The target was the bacterial peptide methionine sulfoxide reductase MsrB.

Target sequence: MREPTGSYNRPSDEELKKRLTARQYDVMCNNGTEAPYSSEYWDSDAEGIYVNAVTGEPLFTSYDKFSSGCGWPSFSKPIDEASIREKNDTSHGMVRTEVRSTGGDFHLGHVFTDGPEERGGLRYCINGAAIRFIPREDIEVEGYSYLLPYLKSREREAENKK

Starting antibody Fv, with its heavy chain (HC) and light chain (LC) each numbered sequentially: VH: EVQLVESGGGLVKPGGSLKLSCAASGFDFSKYSMSWVRQSPEKRLEWVATIDVYIQEIYYPDSVKGRFTISRDNAKNTLYLQMSSLRSDDTAIYYCTRNGRDGRGMEYWGQGTILTVSS VL: DIVVTQSPKFMSTSAGDRVSITCKARQDIKSMINWYQQKPGQSPKLLIYRASNRHTGVPDRFTGSGSGTDFTLTISSVQSEDVADYFCQQVFGATQTFGAGTKLELK

In silico complex, binder last:
């Protein structure tokens, strides 16, 4: 079980500019929205987890990812609701619910209530630039072994619905 | 059956304004992103506006940004295009389209309504 | 806006011939290109989506190919009902762009 104390802190802005691409920085630090279909993840069905691109905080699994008809990665729920912070967003003359990481307070995207009812009715629409994919086979070497019981449970659940 | 019926086209002088409508039926209008696409007398197609349902964004090309406004009324199953500061190169057939999922483009098109901008 | 260049502008061919229409994007758009057919007096109809997928009801003689910047629509055996204008459309990102079109005629 990975419980690193203070592991999900926000680095200095200087370090962020050095580590992140211009696109990642604009999304995560300046609340930008990447162009639709430009993410490497929007249509991916690869098995694994998606972590915060800066901190490595686990955010979503592939088993909660679904095709929503849009050009961004979409998830029905996070791994842990405590990792996500919601905030009202009134930009563009509309009220939306912004999703930020609790660790480091980075912009991730938005959550909507039009998700599949059988999955809980929520749709987390996430900028691919805010996340990094860790393939199922790399979970242990990347330090996420504590999630394996959860992932194996989700794998069995997905197989039973086939 | 999916049906899209445009209306409101006509003759307008340069600098004028006009509002187009598109009546939609045969599907749950509120669940779909919608677009306007125009076709010039030379048969060129140009996308002019999209109203997205997935992240609730509105998109325009530079050629019409600031002059055209797309909107919808889900209670009336109607898509609109408000056009202002019209120029002669806005003369076209204007099509209402329903966008497909996942970048599939325009799966359904109306018959179009004609706008002519001439002095 | 992402410019796409479509060629040829005109094509005159015989029934049964194989024809190809190309669309070239100025930047990598992955497979985010669609193809439309517009018969005389009609609205455009979707033929191919995301470079290579036939839309429902589109005959097998229509094939889309390519990725990145170079895309091709191929008609393997032209029929008389294929007389039309053909357009490509890029849908990569927030803006969309159509090619200038190709008019296909029979001799």
């Amino acid at each position: 079980m990975r419980e690193p104390t203070g592991s999900y802190n926000r680095p200095s802005d200087e370090e962020l500019k050095k580590r992140l691409t211009a696109r990642q920085y604009d999304v995560m630090c300046n609340n930008g929205t990447e162009a639709p279909y430009s993410s490497e993840y929007w249509d991916s069905d690869a098995e694994g987890i998606y972590v915060n691109a800066v901190t490595g905080e686990p955010l979503f699994t592939s088993y909660d990812k679904f095709s929503s008809g849009c050009g961004w990665p979409s998830f029905s729920k996070p791994i842990d609701e405590a990792s996500i912070r919601e905030k009202n967003d009134t930009s563009h003359g509309m009220v939306r619910t912004e999703v930020r990481s609790t660790g480091g307070d980075f912009h991730l995207g938005h959550v909507f209530t039009d998700g599949p009812e059988e999955r809980g009715g929520l749709r987390y629409c996430i900028n691919g630039a805010a996340i990094r994919f860790i393939p199922r086979e790399d979970i242990e070497v990347e330090g996420y072994s504590y999630l394996l019981p959860y992932l194996k449970s989700r794998e069995r659940e997905a197989e039973n619905k086939k | 059956e999916v049906q899209l019926v445009e209306s409101g086209g006509g003759l307008v002088k340069p600098g004028g304004s006009l509002k187009l409508s598109c009546a939609a039926s045969g599907f749950d209008f509120s669940k779909y992103s919608m677009s306007w696409v125009r076709q010039s007398p030379e048969k060129r197609l140009e996308w002019v506006a999209t109203i997205d349902v997935y992240i609730q964004e509105i998109y325009y090309p530079d050629s019409v940004k600031g002059r055209f406004t797309i909107s919808r009324d889900n209670a009336k199953n109607t898509l609109y295009l408000q056009m202002s500061s019209l120029r002669s190169d806005d003369t076209a057939i204007y099509y209402c389209t329903r966008n497909g999922r996942d970048g599939r483009g325009m799966e359904y098109w109306g018959q179009g309504t004609i706008l002519t901008v001439s002095s | 806006d992402i410019v796409v260049t479509q060629s040829p502008k005109f094509m005159s061919t015989s029934a049964g011939d194989r024809v190809s229409i190309t669309c070239k994007a100025r930047q990598d758009i992955k497979s985010m290109i669609n193809w439309y057919q517009q018969k005389p007096g009609q609205s455009p109809k979707l033929l191919i989506y995301r470079a290579s997928n036939r839309h429902t009801g589109v005959p097998d003689r229509f094939t889309g190919s390519g990725s990145g910047t170079d895309f091709t629509l191929t008609i393997s055996s032209v029929q008389s009902e294929d007389v039309a204008d053909y357009f490509c459309q890029q849908v990569f990102g927030a803006t969309q762009t159509f090619g200038a079109g190709t008019k296909l005629e029979l001799k």

All structures and changes in binding described here were predicted by a computational model, not observed in experiments.

## Mutant 1: HC Q56I

HC Q56, in CDR-H2, rested against target M94 and F112. When it was replaced by isoleucine, predicted affinity decreased, and the starting sequence remained the working design. The model could not place the mutant with confidence, so contacts offered no explanation, although the branching of isoleucine near the backbone may have suited the loop poorly.

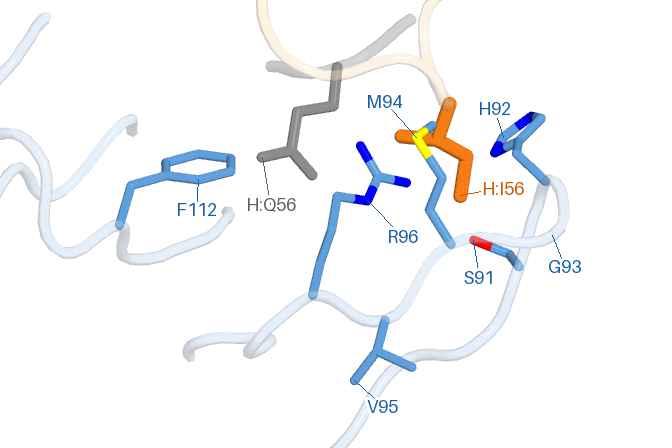
HC Q56I laid onto the earlier pose near target M94, R96 and F112, with the old side chain gray, the new one orange and target residues blue. These views use one predicted model apiece and draw its polar contacts as dashes; the text counts only contacts that most of the models share.

## Mutant 2: HC R101E

HC R101E reversed the charge of a CDR-H3 residue that lay against target G69. The mutant was predicted to bind more weakly and was set aside. Its pose was uncertain, leaving open whether losing arginine or introducing an acid mattered more.

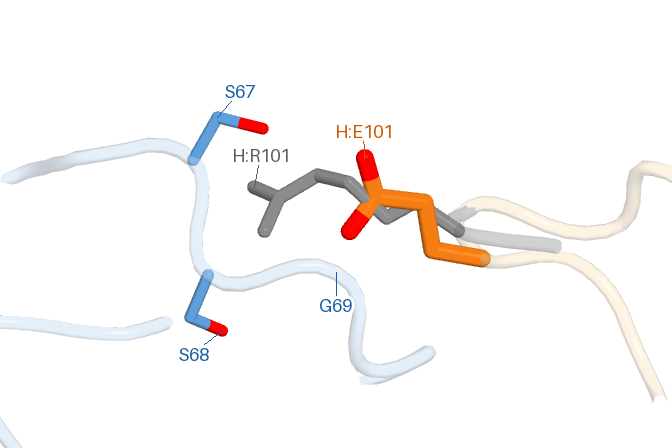
HC R101E beside target S67, S68 and G69.

## Mutant 3: LC A94W

LC A94, in CDR-L3, only grazed target A35 and P36. Its mutation to tryptophan improved predicted binding, and the mutant became the working design. The indole spread along target T33, E34, A35 and P36, probably covering loop surface that a methyl group could not reach. Elsewhere, HC E57 gained packing against target R96, while HC I55 lost contact with target C125.

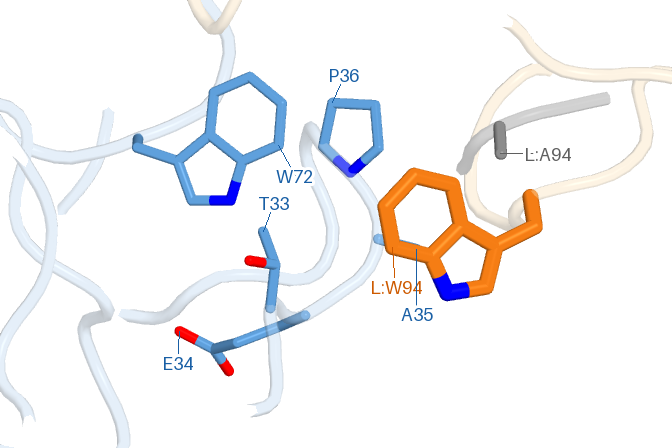
LC A94W with target T33 to P36 and W72.

## Mutant 4: HC Q56L, HC N99D and LC K30R

This mutant combined HC Q56L, next to target M94 and F112, with HC N99D and LC K30R, at positions lacking any stable target contact. Predicted binding was essentially unchanged, and the mutations were not kept. HC L56 retained both neighbours and added target R96, while LC R30 hydrogen-bonded to the backbone of target S38. HC D102 also bonded to target S67 and LC W94 reached target W72, but HC E57 lost its packing against target R96. A longer list of contacts thus brought no clear benefit.

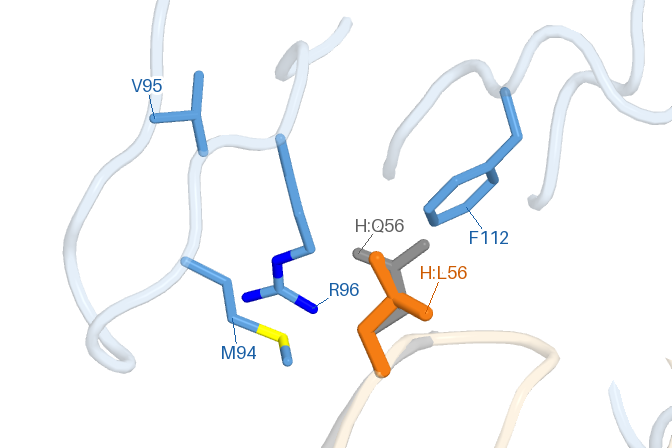
HC Q56L with target M94, V95, R96 and F112.

## Mutant 5: HC Y54K, HC G103M and LC W94Y

HC Y54K replaced a residue that lay against target G69 and C70 and hydrogen-bonded to target G69 and R123. It came with HC G103M, where the backbone bonded to target Y37, and LC W94Y, where the indole covered target T33 to P36. The predicted loss was large, and the working design stood. No reliable pose emerged. Removing an aromatic ring, crowding a glycine site and shrinking the indole could each have contributed.

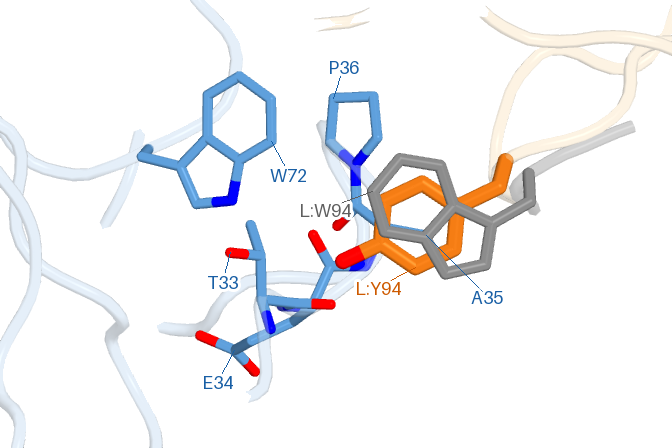
LC W94Y laid onto the earlier pose, with target T33 to P36 and W72.

## Mutant 6: HC Q56L

HC Q56L was next made alone, replacing the glutamine beside target M94 and F112. Predicted affinity stayed about the same, so glutamine was retained. Leucine touched target R96 and F112 but not M94. Since leucine was tolerated where isoleucine was not, shape appeared to matter more here than polarity.

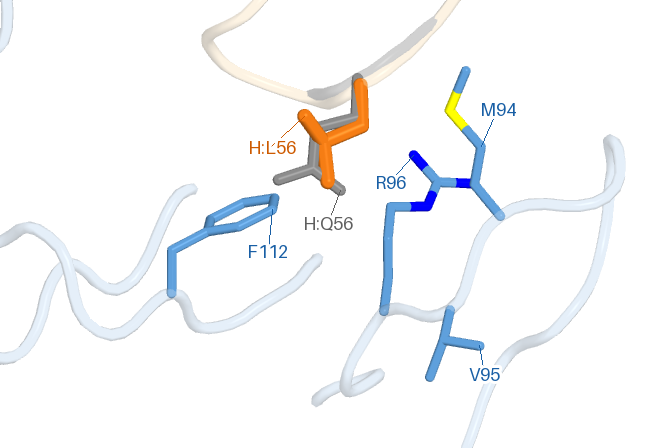
HC Q56L near target M94, R96 and F112.

## Mutant 7: LC R50I

LC R50, in CDR-L2, made only glancing contact with target W42 and was changed to isoleucine. By the model, this mutant was far less likely to bind, and it was discarded. Isoleucine had no lasting target contact, although LC K30 and LC G93 gained hydrogen bonds to the backbone of target S39 and P36, respectively, and LC W94 reached target W72. These contacts did not explain so large a loss. Arginine may have supported neighbouring loops or supplied a favourable charge.

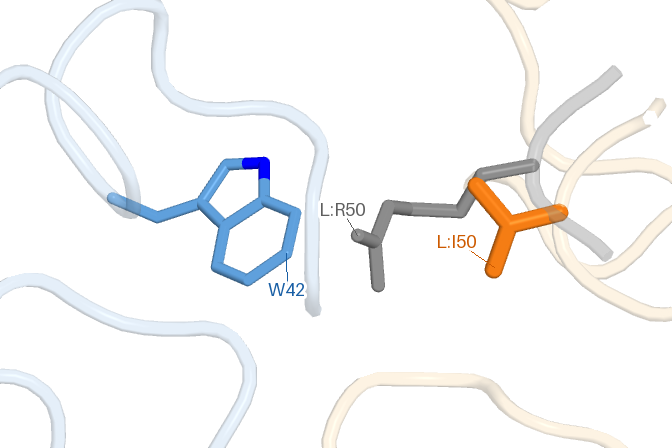
LC R50I beside target W42.

## Mutant 8: HC Q56L, HC R101E and LC K30G

HC Q56L, beside target M94 and F112, was joined by HC R101E and LC K30G. In the working design, HC R101 touched target G69 and hydrogen-bonded to the backbone of target S68, whereas LC K30 had no consistent partner. Predicted binding was reduced, and none of the mutations was adopted.

HC L56 contacted target M94, R96 and F112, and LC G30 remained unengaged. LC G93 gained a backbone bond with target P36, and LC W94 met target W72. HC E101 stayed against target G69 but lost the bond to S68, plausibly because glutamate cannot donate a hydrogen bond to a carbonyl. This agreed with mutant 2, though a cost from LC K30G could not be excluded.

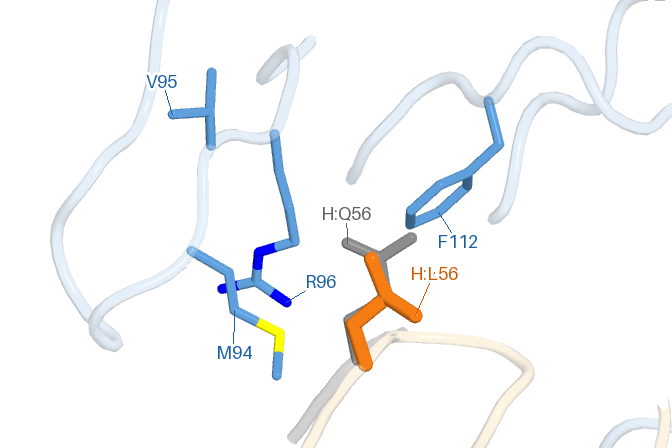
HC Q56L among target M94, V95, R96 and F112.

## Mutant 9: LC W94F

LC W94F put a smaller ring in place of the indole that spanned target T33 to P36. Predicted affinity decreased, and tryptophan stayed. Phenylalanine kept target E34, A35 and P36 but missed T33, suggesting that reach mattered beyond aromatic character. HC E57 also lost packing against target R96, while LC K30 gained a bond to the backbone of target S39.

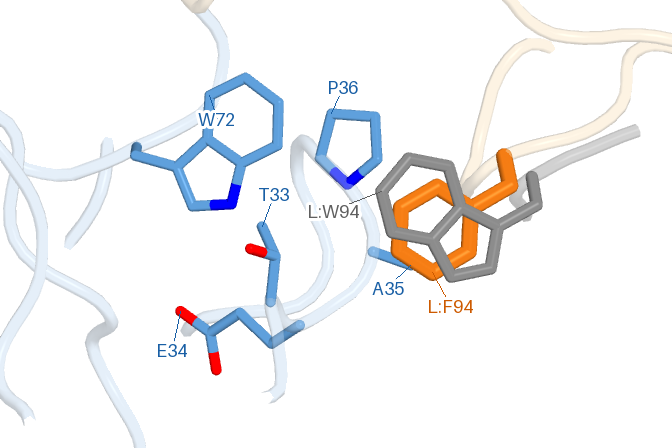
LC W94F alongside target T33 to P36 and W72.

## Mutant 10: HC I55V, HC R101Y and HC G103I

HC I55V shortened a residue that sat against target W72 and F112 and bonded through its backbone to target R96. It was accompanied by HC R101Y, at the contact with target S68 and G69, and HC G103I, at the backbone bond to target Y37. The mutant was predicted to bind much more weakly and was dropped. The model found no dependable pose. As in mutant 5, bulk at HC 103 may have disturbed CDR-H3, but neither mutant isolated that change.

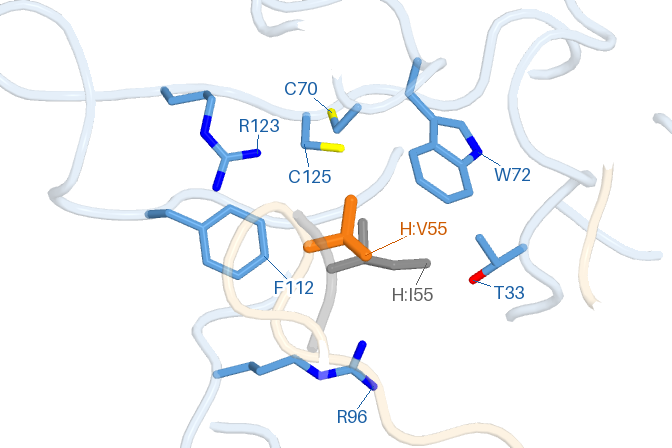
HC I55V with target W72, R96, F112 and neighbouring residues.

## Mutant 11: LC G93V

LC G93, in CDR-L3, lightly touched target A35 in the working design. Mutation to valine produced a large predicted gain and was carried forward. Valine itself only brushed target R23 and A35, and the main changes lay elsewhere. In CDR-H2, HC D52 settled against target W72, while HC I55 contacted target T33 and HC E57 hydrogen-bonded to it. In CDR-H3, HC R101 lost packing against target G69, and HC D102 and HC G103 lost their backbone bonds to target G69 and Y37, respectively. Valine may have restricted its loop and shifted the binder toward a closer fit at CDR-H2.

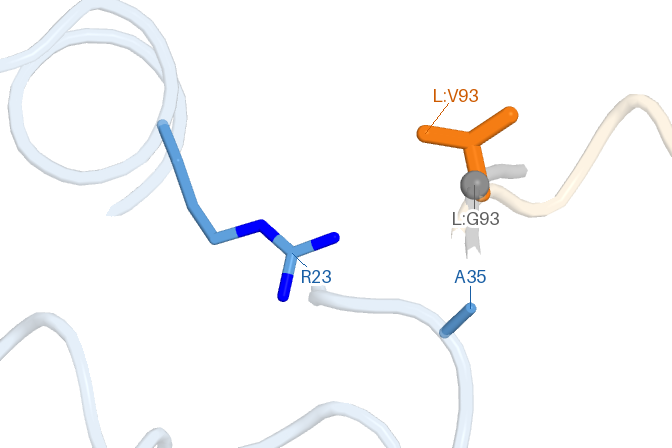
LC G93V near target R23 and A35, with the old binder laid onto the new pose.

## Mutant 12: HC R101H

HC R101, now in only marginal contact with target Y37 and G69, was changed to histidine. The result was a predicted loss, and arginine was kept. Histidine made the same light contacts, so these did not account for the difference. Together with the glutamate mutants, it suggested a preference for the length or positive charge of arginine.

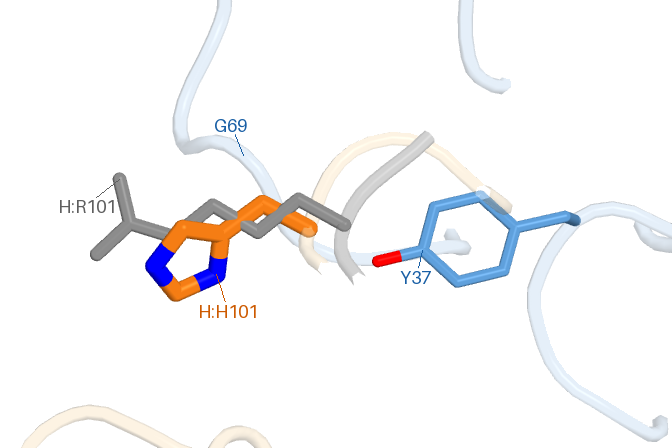
HC R101H near target Y37 and G69.

## Mutant 13: HC I58G

HC I58G removed the side chain of a CDR-H2 residue whose backbone hydrogen-bonded to target H92. Predicted affinity decreased sharply, leaving the working design as it was. Glycine kept only a faint contact with target H92, and HC I55 lost target F112. Isoleucine probably held this segment in shape, so that even a backbone bond depended on the side chain.

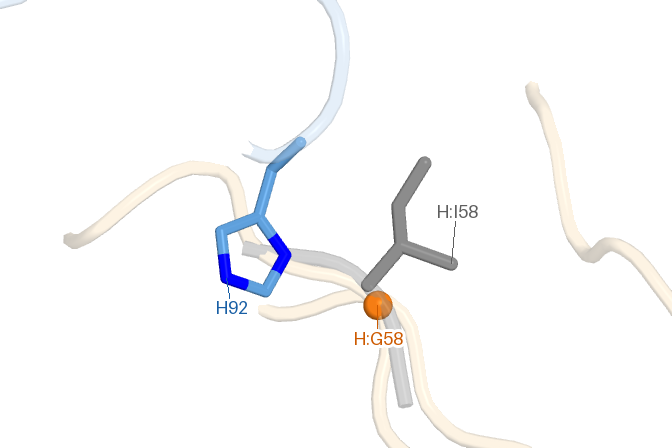
HC I58G beside target H92.

## Mutant 14: HC Y54F, LC K30R and LC V91T

HC Y54F removed the hydroxyl from a tyrosine that lay against target G69 and C70 and bonded to the G69 backbone. LC K30R and LC V91T altered residues that skimmed target S38 and A35, respectively. The mutant was predicted to bind more tightly and became the working design.

HC F54 lost the bond to target G69 but preserved the ring contacts and its own backbone bond to target R123. LC R30 hydrogen-bonded to the backbone of target S38 and S39 and lay against E40, a setting suited to a cationic hydrogen-bond donor. LC T91 lightly touched target A35 and P36. The arginine was a plausible contributor, but it was never tested alone, and mutant 4 had contained it without a net gain.

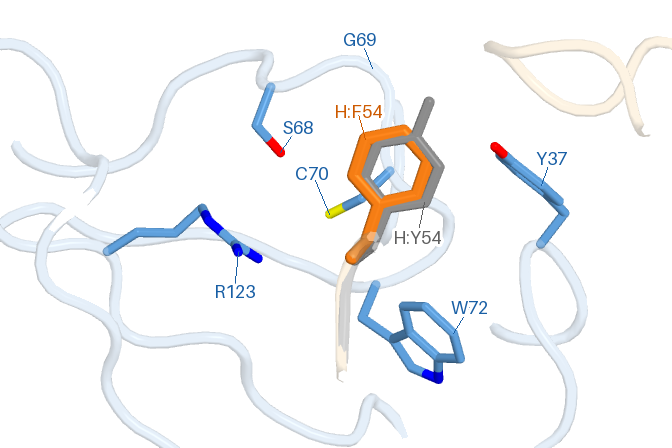
HC Y54F with target G69, C70, R123 and neighbouring residues.

## The final design and what the predictions favoured

Mutant 14 was the best design overall and was predicted to bind far more tightly than the starting antibody. It carried HC Y54F together with LC K30R, V91T, G93V and A94W, and its interface was modelled with confidence.

Final sequence: VH: EVQLVESGGGLVKPGGSLKLSCAASGFDFSKYSMSWVRQSPEKRLEWVATIDVFIQEIYYPDSVKGRFTISRDNAKNTLYLQMSSLRSDDTAIYYCTRNGRDGRGMEYWGQGTILTVSS VL: DIVVTQSPKFMSTSAGDRVSITCKARQDIRSMINWYQQKPGQSPKLLIYRASNRHTGVPDRFTGSGSGTDFTLTISSVQSEDVADYFCQQTFVWTQTFGAGTKLELK

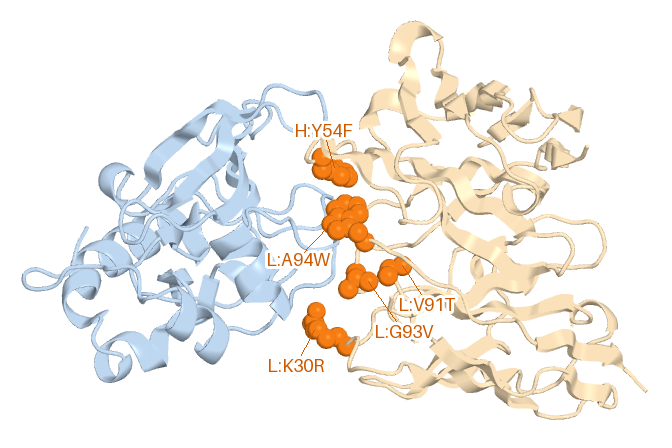
The final complex, with the target pale blue, the binder pale orange and side chains that differ from the start as orange spheres.

The predictions favoured an interface carried by CDR-H2 and CDR-L3. In CDR-H2, this meant an aromatic ring at HC 54 against target G69 and C70, a hydrophobic HC I55 against target T33, W72 and F112, an acidic HC E57 paired with target R96, and HC I58 with its backbone bond to target H92. In CDR-L3, the model preferred valine to glycine at LC 93 and a large indole at LC 94 along target T33 to P36. Arginine was favoured at HC 101 and LC 50 despite sparse contacts, and possibly at LC 30.

The predictions argued against isoleucine at HC 56, where glutamine or leucine served, and against glycine at HC 58, a smaller side chain at LC 94, or loss of arginine at HC 101 or LC 50. Lysine at HC 54 and bulky residues at HC 103 also looked unfavourable, although they were tested only alongside other mutations.